Side-chain edits in a minibinder directed at a YtkA-like domain

The target was a YtkA-like domain-containing protein from Betaproteobacteria.

Target sequence: MKPSRIPLAWLLGAAVPAFAACPPPPEAGARLDSGPIQLAWRAEPAPIAVSRPFALIVTLCPAEARLLRVDATMPEHRHGMNYRPSLQPLGSGQWRVEGLLWHMAGRWELRLDVEAAGVKQSLRQSVTLP

Starting binder sequence: NEEEEAKEWKSSFLALWMLLRAMQENPDFFKKMMGEEGYKKQIEKIKEFFKEFKEFAKNLKNEEDKKEFLRLYKEAMKDLGL

A model of the two together, with the target as the first chain:
Amino acid sequence: MKPSRIPLAWLLGAAVPAFAACPPPPEAGARLDSGPIQLAWRAEPAPIAVSRPFALIVTLCPAEARLLRVDATMPEHRHGMNYRPSLQPLGSGQWRVEGLLWHMAGRWELRLDVEAAGVKQSLRQSVTLP
Amino acid sequence: NEEEEAKEWKSSFLALWMLLRAMQENPDFFKKMMGEEGYKKQIEKIKEFFKEFKEFAKNLKNEEDKKEFLRLYKEAMKDLGL
Repeated sequence: MKPSRIPLAWLLGAAVPAFAACPPPPEAGARLDSGPIQLAWRAEPAPIAVSRPFALIVTLCPAEARLLRVDATMPEHRHGMNYRPSLQPLGSGQWRVEGLLWHMAGRWELRLDVEAAGVKQSLRQSVTLP
Repeated sequence: NEEEEAKEWKSSFLALWMLLRAMQENPDFFKKMMGEEGYKKQIEKIKEFFKEFKEFAKNLKNEEDKKEFLRLYKEAMKDLGL
């Protein structure tokens, strides 16, 4: 008797995507909200360390919002990143930001430029490296 | 006033010292991010700033500040192998 034709796993074989929950869940990282846009971000690897390359995972709600630019500066030193990280959409409102390296200890101001429904906004987060 | 200007010069110097150290420790990262020509140009700009910092330090009126800044310059050059 050969009753199996299509494995049940194939019928349930929807990919397990990174779940873009709205609002972003606590594990998505630190929150920055502005009007209709809810943003969470976290670093990989964490915590951010001086002179160690890292990436960000950014979650945007609503999912059709776009990440336009990521930058960072040290306001007290009038200094920042002299390069631009790359932005890679991961789907479902998630983005990977590759190519960050913060070269000294102190206060960095992370800036994330986003767009939803044709409206652009800048969200800012202070991050202090020991 | 000299005190405020000196603080700004020192702050910029420390930031650029740490940047060049990071560029030396992570050359492939920075070459990828700014291109090989951009990497070379950035190093040259930082070295030019170091020359300007040394000249600024030589012209400080406060002798303790002058000694500190010139010592800092020497320490950075040694650290960076310049």

All structures and binding outcomes described here were computed, and none was measured.

(1) The first trial applied Ser11Arg/Leu14Ser/Ala15Tyr/Met33Tyr to the binder. In helix 1, Ser11 had hydrogen-bonded to target His77 and the Glu76 backbone, Leu14 had grazed target Met104, and Ala15 had rested on target His77 and His79. Met33, in helix 2, had lain against target Tyr83 and Gly99. Versus the starting design, the variant was predicted to bind far worse. No reliable pose emerged. Three contact residues had grown, so crowding was plausible, but no single edit could be blamed.

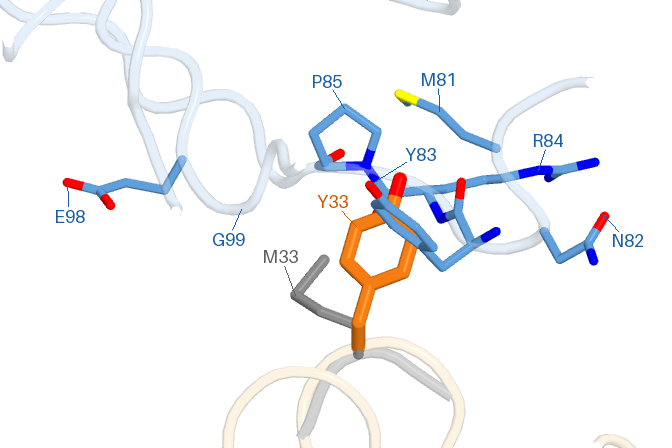
Met33Tyr overlaid on the earlier pose near target Tyr83 and Gly99, with the old side chain gray, the new one orange and target residues blue. Throughout, dashed lines are the polar contacts of just the one model drawn; only those that persist from model to model count as bonds in the text.

(2) Met33Trp changed only the methionine lying against target Tyr83 and Gly99. Modelling suggested much poorer binding than for the starting design, still the current lead. The binder could not be placed with confidence, perhaps because a rigid indole did not fit where a flexible chain had.

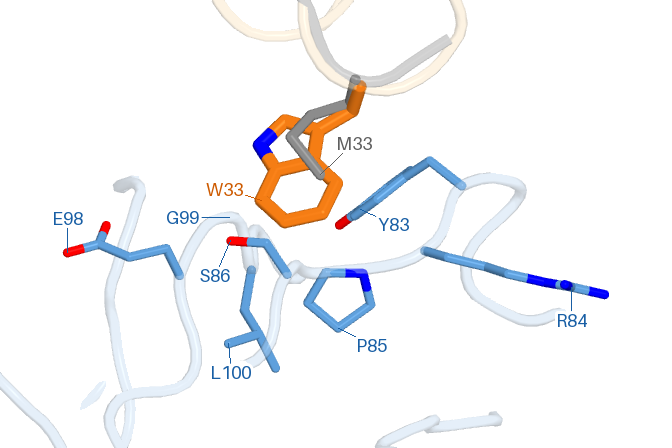
Met33Trp overlaid on the earlier pose near target Tyr83 and Gly99.

(3) Glu8Val/Leu19Tyr/Phe29Asp/Gln42Lys spanned three helices. Glu8 had formed a salt bridge with target Arg78, Leu19 had met target His103, and Gln42 had brushed target Asn82. Phe29 had nestled among target Pro53, Tyr83, Gly99, Leu100 and Leu101. Once these edits were made, the predicted interaction was severely undermined, leaving no dependable pose. Removing a salt bridge and putting a carboxylate in a hydrophobic patch were both plausible causes.

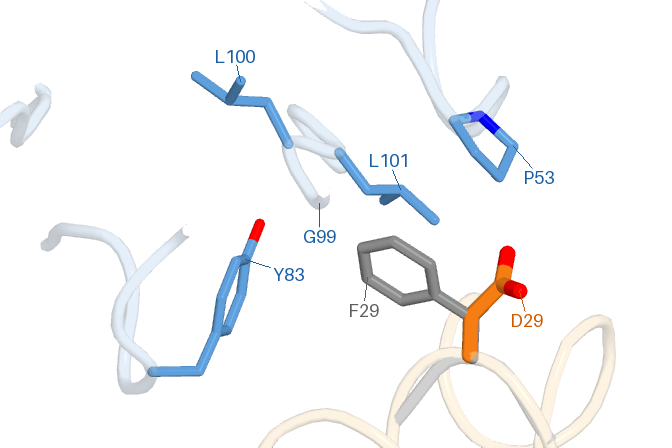
Phe29Asp overlaid on the earlier pose among target Pro53, Tyr83 and Leu101.

(4) Met18Tyr replaced a helix 1 residue that touched target His103 and Met104. The variant was judged likely to bind about as well as the current lead, which was retained. Tyrosine kept both contacts, suggesting room for a ring but little benefit from one.

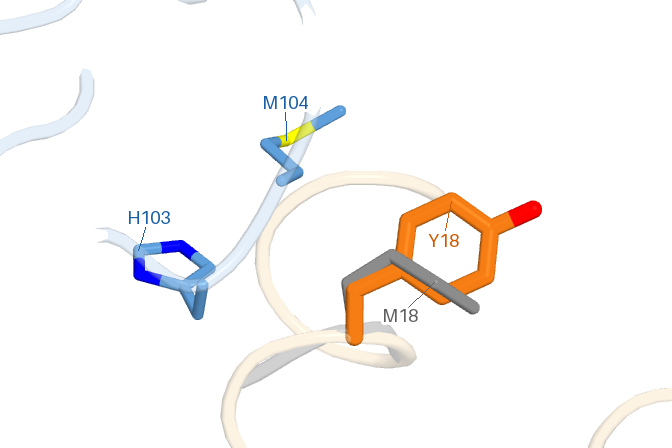
Met18Tyr beside target His103 and Met104.

(5) Ala15Phe enlarged the small side chain facing target His77 and His79. With this edit included, the binder was expected to underperform the current lead by a wide margin. No credible complex was obtained, so contacts could not explain the loss; the ring may have been hard to accommodate in this sequence.

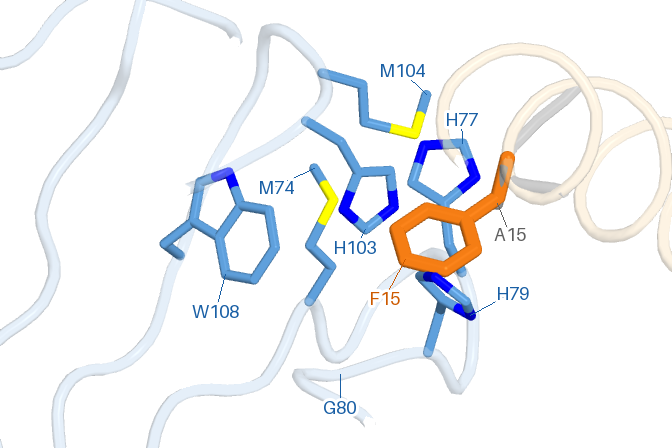
Ala15Phe overlaid on the earlier pose near target His77, His79 and His103.

(6) Ser11Gln altered the serine that hydrogen-bonded to target His77 and the Glu76 backbone. Versus the current lead, it was predicted to bind worse. Glutamine only skimmed those residues and made none of the bonds, probably because its polar group sat too far out from the helix.

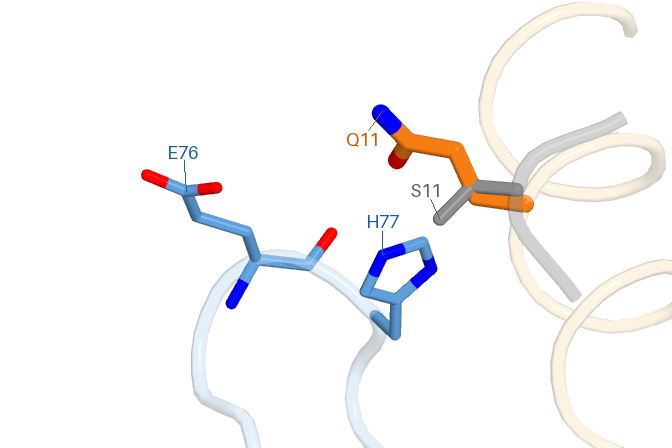
Ser11Gln beside target Glu76 and His77.

(7) Ser12His/Ala22Asn/Glu25His/Phe29Leu changed three peripheral residues and the phenylalanine in the patch around target Tyr83 and Leu101. Ser12 had lightly touched target His77, Ala22 target Ser51, Leu101 and His103, and Glu25 target Ser51. The calculation suggested much poorer binding, with no trustworthy pose. Leucine may have underfilled the patch, although the other edits could also have been responsible.

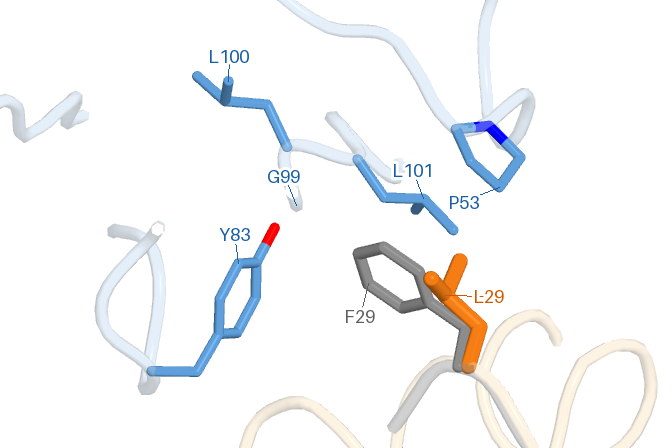
Phe29Leu overlaid on the earlier pose among target Pro53, Tyr83 and Leu101.

(8) In Leu14Asp/Leu19Ile/Glu25Lys/Phe30Tyr, Leu14 and Glu25 had made only glancing contact with target Met104 and Ser51, respectively. Leu19 had leaned on target His103, and Phe30 on target Tyr83 and Leu101. With these edits made, the modelled interaction was greatly weakened. No convincing pose remained to show whether the altered charges, the branched isoleucine or the added hydroxyl mattered most.

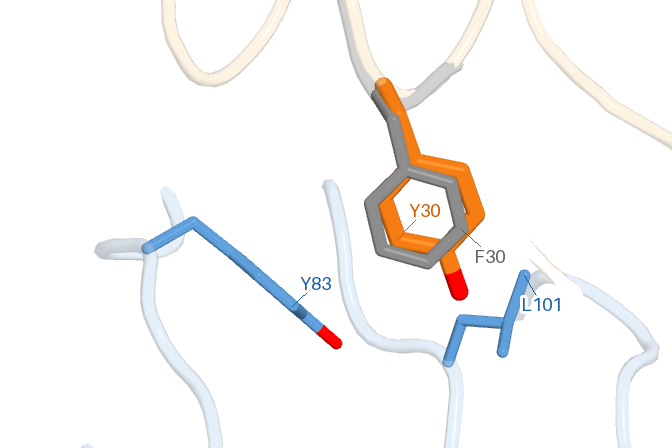
Phe30Tyr overlaid on the earlier pose near target Tyr83 and Leu101.

(9) Met18Leu shortened the side chain lying across target His103 and Met104. The variant was predicted to bind less avidly than the current lead. Leucine reached only the target's Met104, which suggested that it covered this surface less well than the longer methionine or tyrosine.

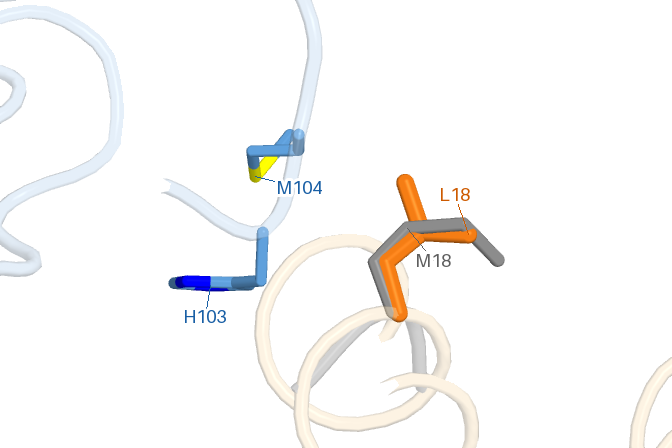
Met18Leu beside target His103 and Met104.

(10) Leu19Glu put a charge on helix 1, where leucine had rested against target His103. With it included, the binder was expected to outbind the current lead, and the edit was carried forward. Glutamate kept that contact and added hydrogen bonds to target His79 and Asn82, apparently finding polar partners that leucine could not use. Binder Met18 lost its contact with target His103, so that contact was evidently dispensable here.

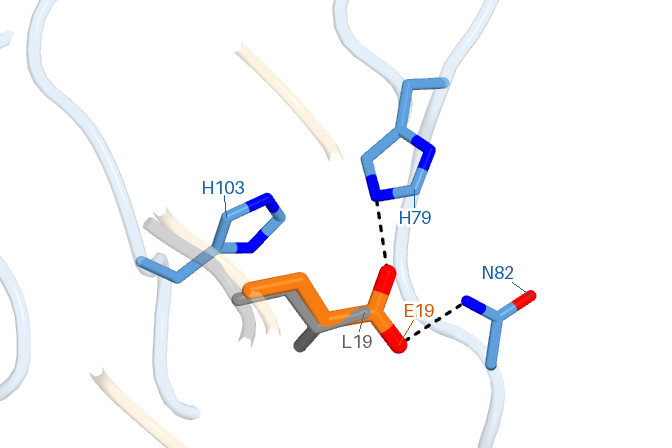
Leu19Glu among target His79, Asn82 and His103.

(11) Phe30Ile removed a helix 2 ring that lay on target Tyr83 and Leu101. Versus the current lead, now carrying Glu19, it was predicted to bind worse. Isoleucine scarcely reached either residue, while binder Phe29 lost contact with target Tyr83 and binder Ala15 with target His77. The ring therefore seemed to help seat the wider interface.

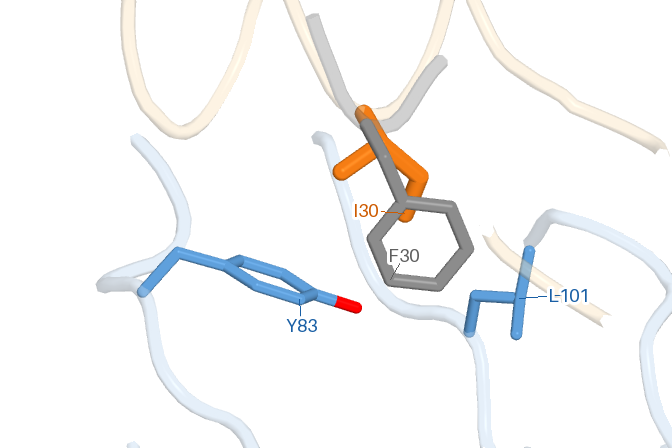
Phe30Ile beside target Tyr83 and Leu101.

(12) Glu19Asp took one methylene from the side chain that bonded to target His79 and Asn82 and touched target His103. Modelling suggested far poorer binding and gave no reliable pose. Since the charge was unchanged, shorter reach or aspartate's weaker preference for helices was the likelier cause.

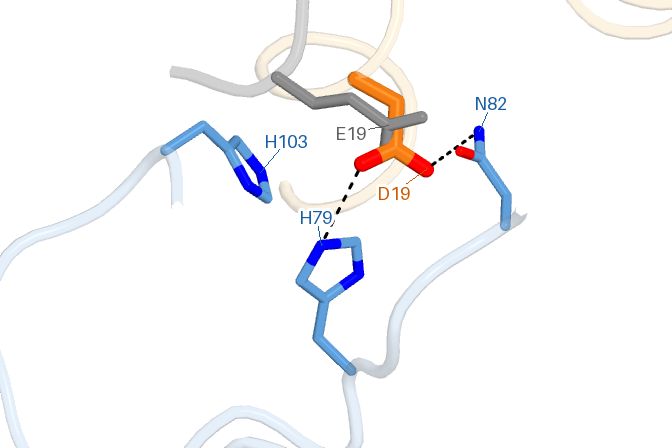
Glu19Asp with target His79, Asn82 and His103.

(13) Ala15Phe was tried again, now alongside Glu19. Ala15 had contacted target His77 and His79, and its backbone had hydrogen-bonded to target His103. Once the edit was made, the predicted interaction was strengthened, and the variant became the current lead. Phe15 kept those contacts and packed additionally against target Met74, Gly80, His103, Met104 and Trp108, apparently filling a hollow. Binder Ser12 gained a hydrogen bond to target His79 as Glu19 lost its own. Only position 19 differed from trial 5, so the ring's value seemed to depend on that neighbour one turn away, for reasons the contacts did not reveal.

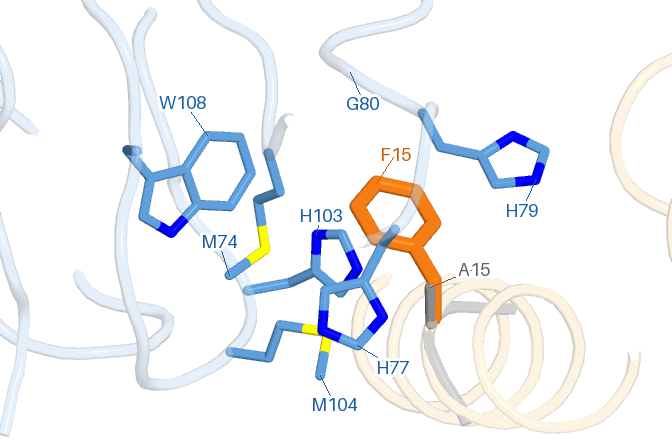
Ala15Phe among target Met74, His77, His79, His103, Met104 and Trp108.

(14) Phe15Lys replaced the ring in the hollow lined by target Met74, Met104, Trp108 and the histidines. The variant was judged likely to bind far less avidly than the current lead. It had no well-defined pose, consistent with the cost of losing aromatic packing and burying a positive charge.

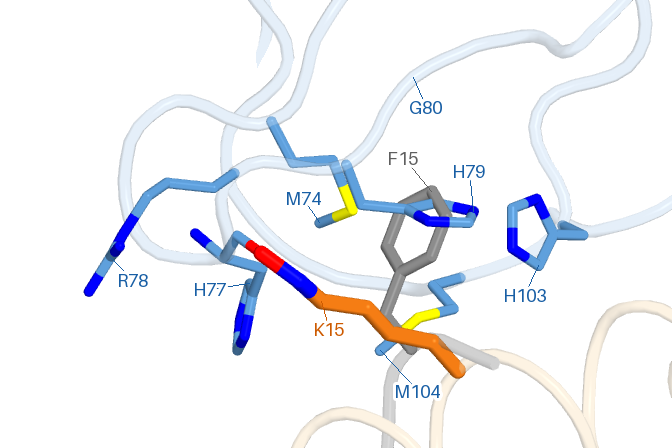
Phe15Lys with target Met74, His77, His79, His103 and Met104.

(15) Ser12Asp changed the helix 1 serine that hydrogen-bonded to target His79. With this edit, the binder was expected to track the current lead closely, and it was not adopted. Aspartate made a bond to the same histidine, so either small polar group appeared to serve.

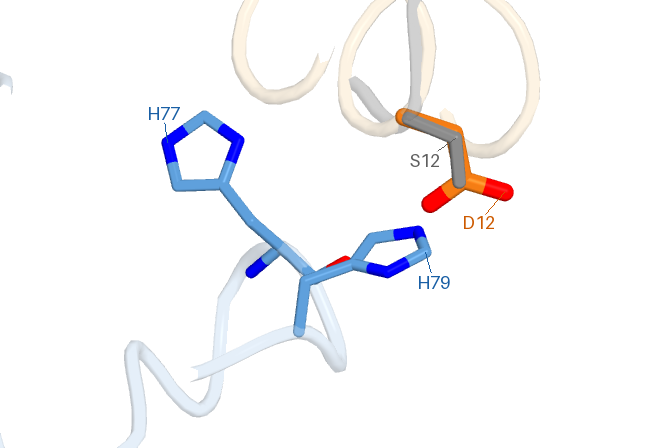
Ser12Asp beside target His77 and His79.

(16) Leu72Glu lay in helix 4, where leucine had no persistent contact with the target. Versus the current lead, it was predicted to bind about equally well and was set aside. Glutamate likewise stayed clear of the target. New contacts from binder Leu14 to target Met104 and binder Met33 to target Pro85 brought no evident gain.

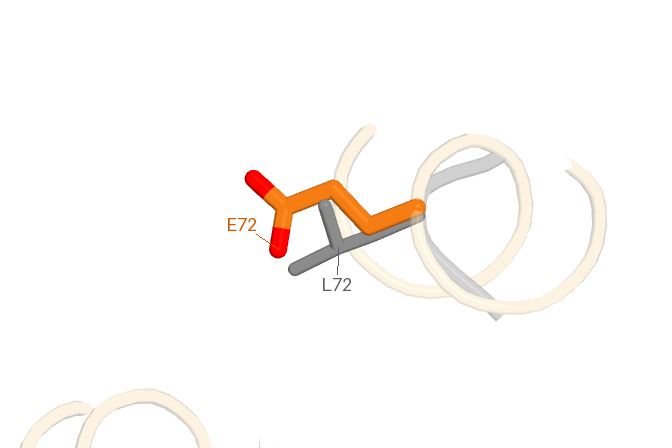
Leu72Glu, with no target residue close enough to be drawn.

(17) Phe15Glu put an acid in place of the ring enclosed by target Met74, His77, His79, Gly80, His103, Met104 and Trp108. The calculation suggested poorer binding. Glutamate touched only the target's His79, His103 and Met104. Binder Ser11 lost hydrogen bonds to target Glu76 and His77, and Ser12 its bond to target His79. New bonds from binder Glu25 and Asn26 to target Ser51 did not compensate, implying that the ring helped hold helix 1 in place.

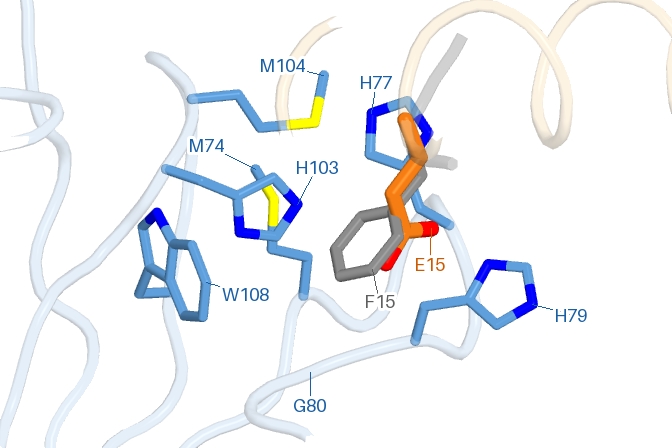
Phe15Glu among target Met74, His79, His103, Met104 and Trp108.

(18) Met18Tyr was revisited in the current lead, where methionine packed only against target Met104. Once the edit was made, the predicted interaction was preserved, and the lead stood. Tyrosine made the same contact, again appearing interchangeable with methionine.

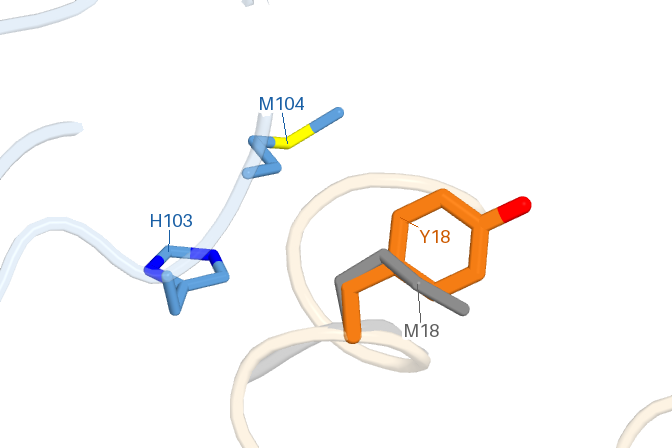
Met18Tyr near target His103 and Met104.

(19) Ser12Asp/Leu16Tyr/Met18Tyr/Gln42Asn combined three edits in helix 1 with one in helix 3. Ser12 had hydrogen-bonded to target His79, which Leu16 had only grazed; Met18 had contacted target Met104, and Gln42 target Asn82. The variant was predicted to bind more avidly than the current lead and replaced it. Asp12 kept the bond and added a salt bridge to target Arg78, against which binder Glu8 now also packed. Tyr16 lay against target His79 and hydrogen-bonded to it, Tyr18 stayed on target Met104, and Asn42 hydrogen-bonded to target Asn82. Ser12Asp and Met18Tyr had each been neutral alone, so the gain probably came from the other edits or from the combination.

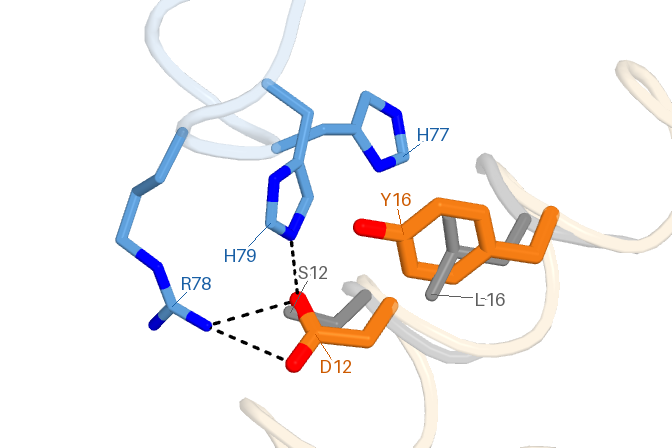
Ser12Asp and Leu16Tyr beside target His77, Arg78 and His79.

The best design overall was that of trial 19, carrying Ser12Asp/Ala15Phe/Leu16Tyr/Met18Tyr/Leu19Glu/Gln42Asn. It had a confidently modelled interface and was predicted to bind far better than the starting design.

Final binder sequence: NEEEEAKEWKSDFLFYWYELRAMQENPDFFKKMMGEEGYKKNIEKIKEFFKEFKEFAKNLKNEEDKKEFLRLYKEAMKDLGL

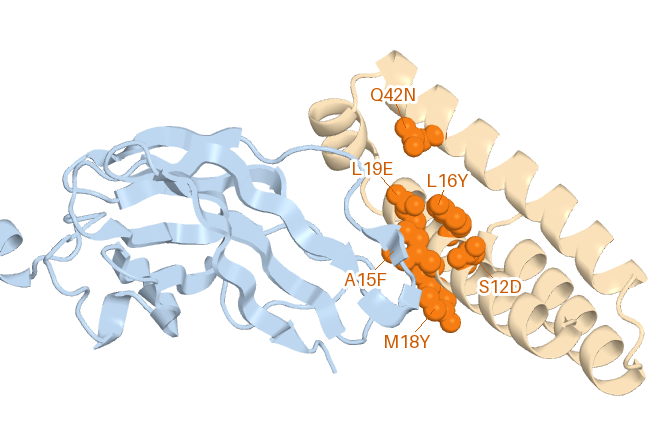
The whole final complex, with the target pale blue, the binder pale orange and side chains that differ from the start as orange spheres.

The predictions favored a binder that covered two regions of this target. At the histidine-rich region, they favored phenylalanine at binder position 15, against target Met74, His77, His79, His103 and Met104, but only with glutamate rather than leucine at 19. Glu19 ended up packing on target His103 without its earlier hydrogen bonds. Position 11 suited a small hydroxyl bonding to target Glu76 and His77, and position 18 either methionine or tyrosine. The best model also had acids at 8 and 12 pairing with target Arg78, and hydrogen bonds from Tyr16 to target His79 and Asn42 to target Asn82, though none was shown to help alone.

At the hydrophobic patch around target Tyr83, Gly99 and Leu101, the predictions favored retaining binder Phe30 and Met33. Phe29 also packed extensively there, but was changed only in combination with other edits. The substitutions to avoid, on these predictions, were glutamine at binder position 11, lysine or glutamate at 15, leucine at 18, aspartate at 19, isoleucine at 30 and tryptophan at 33.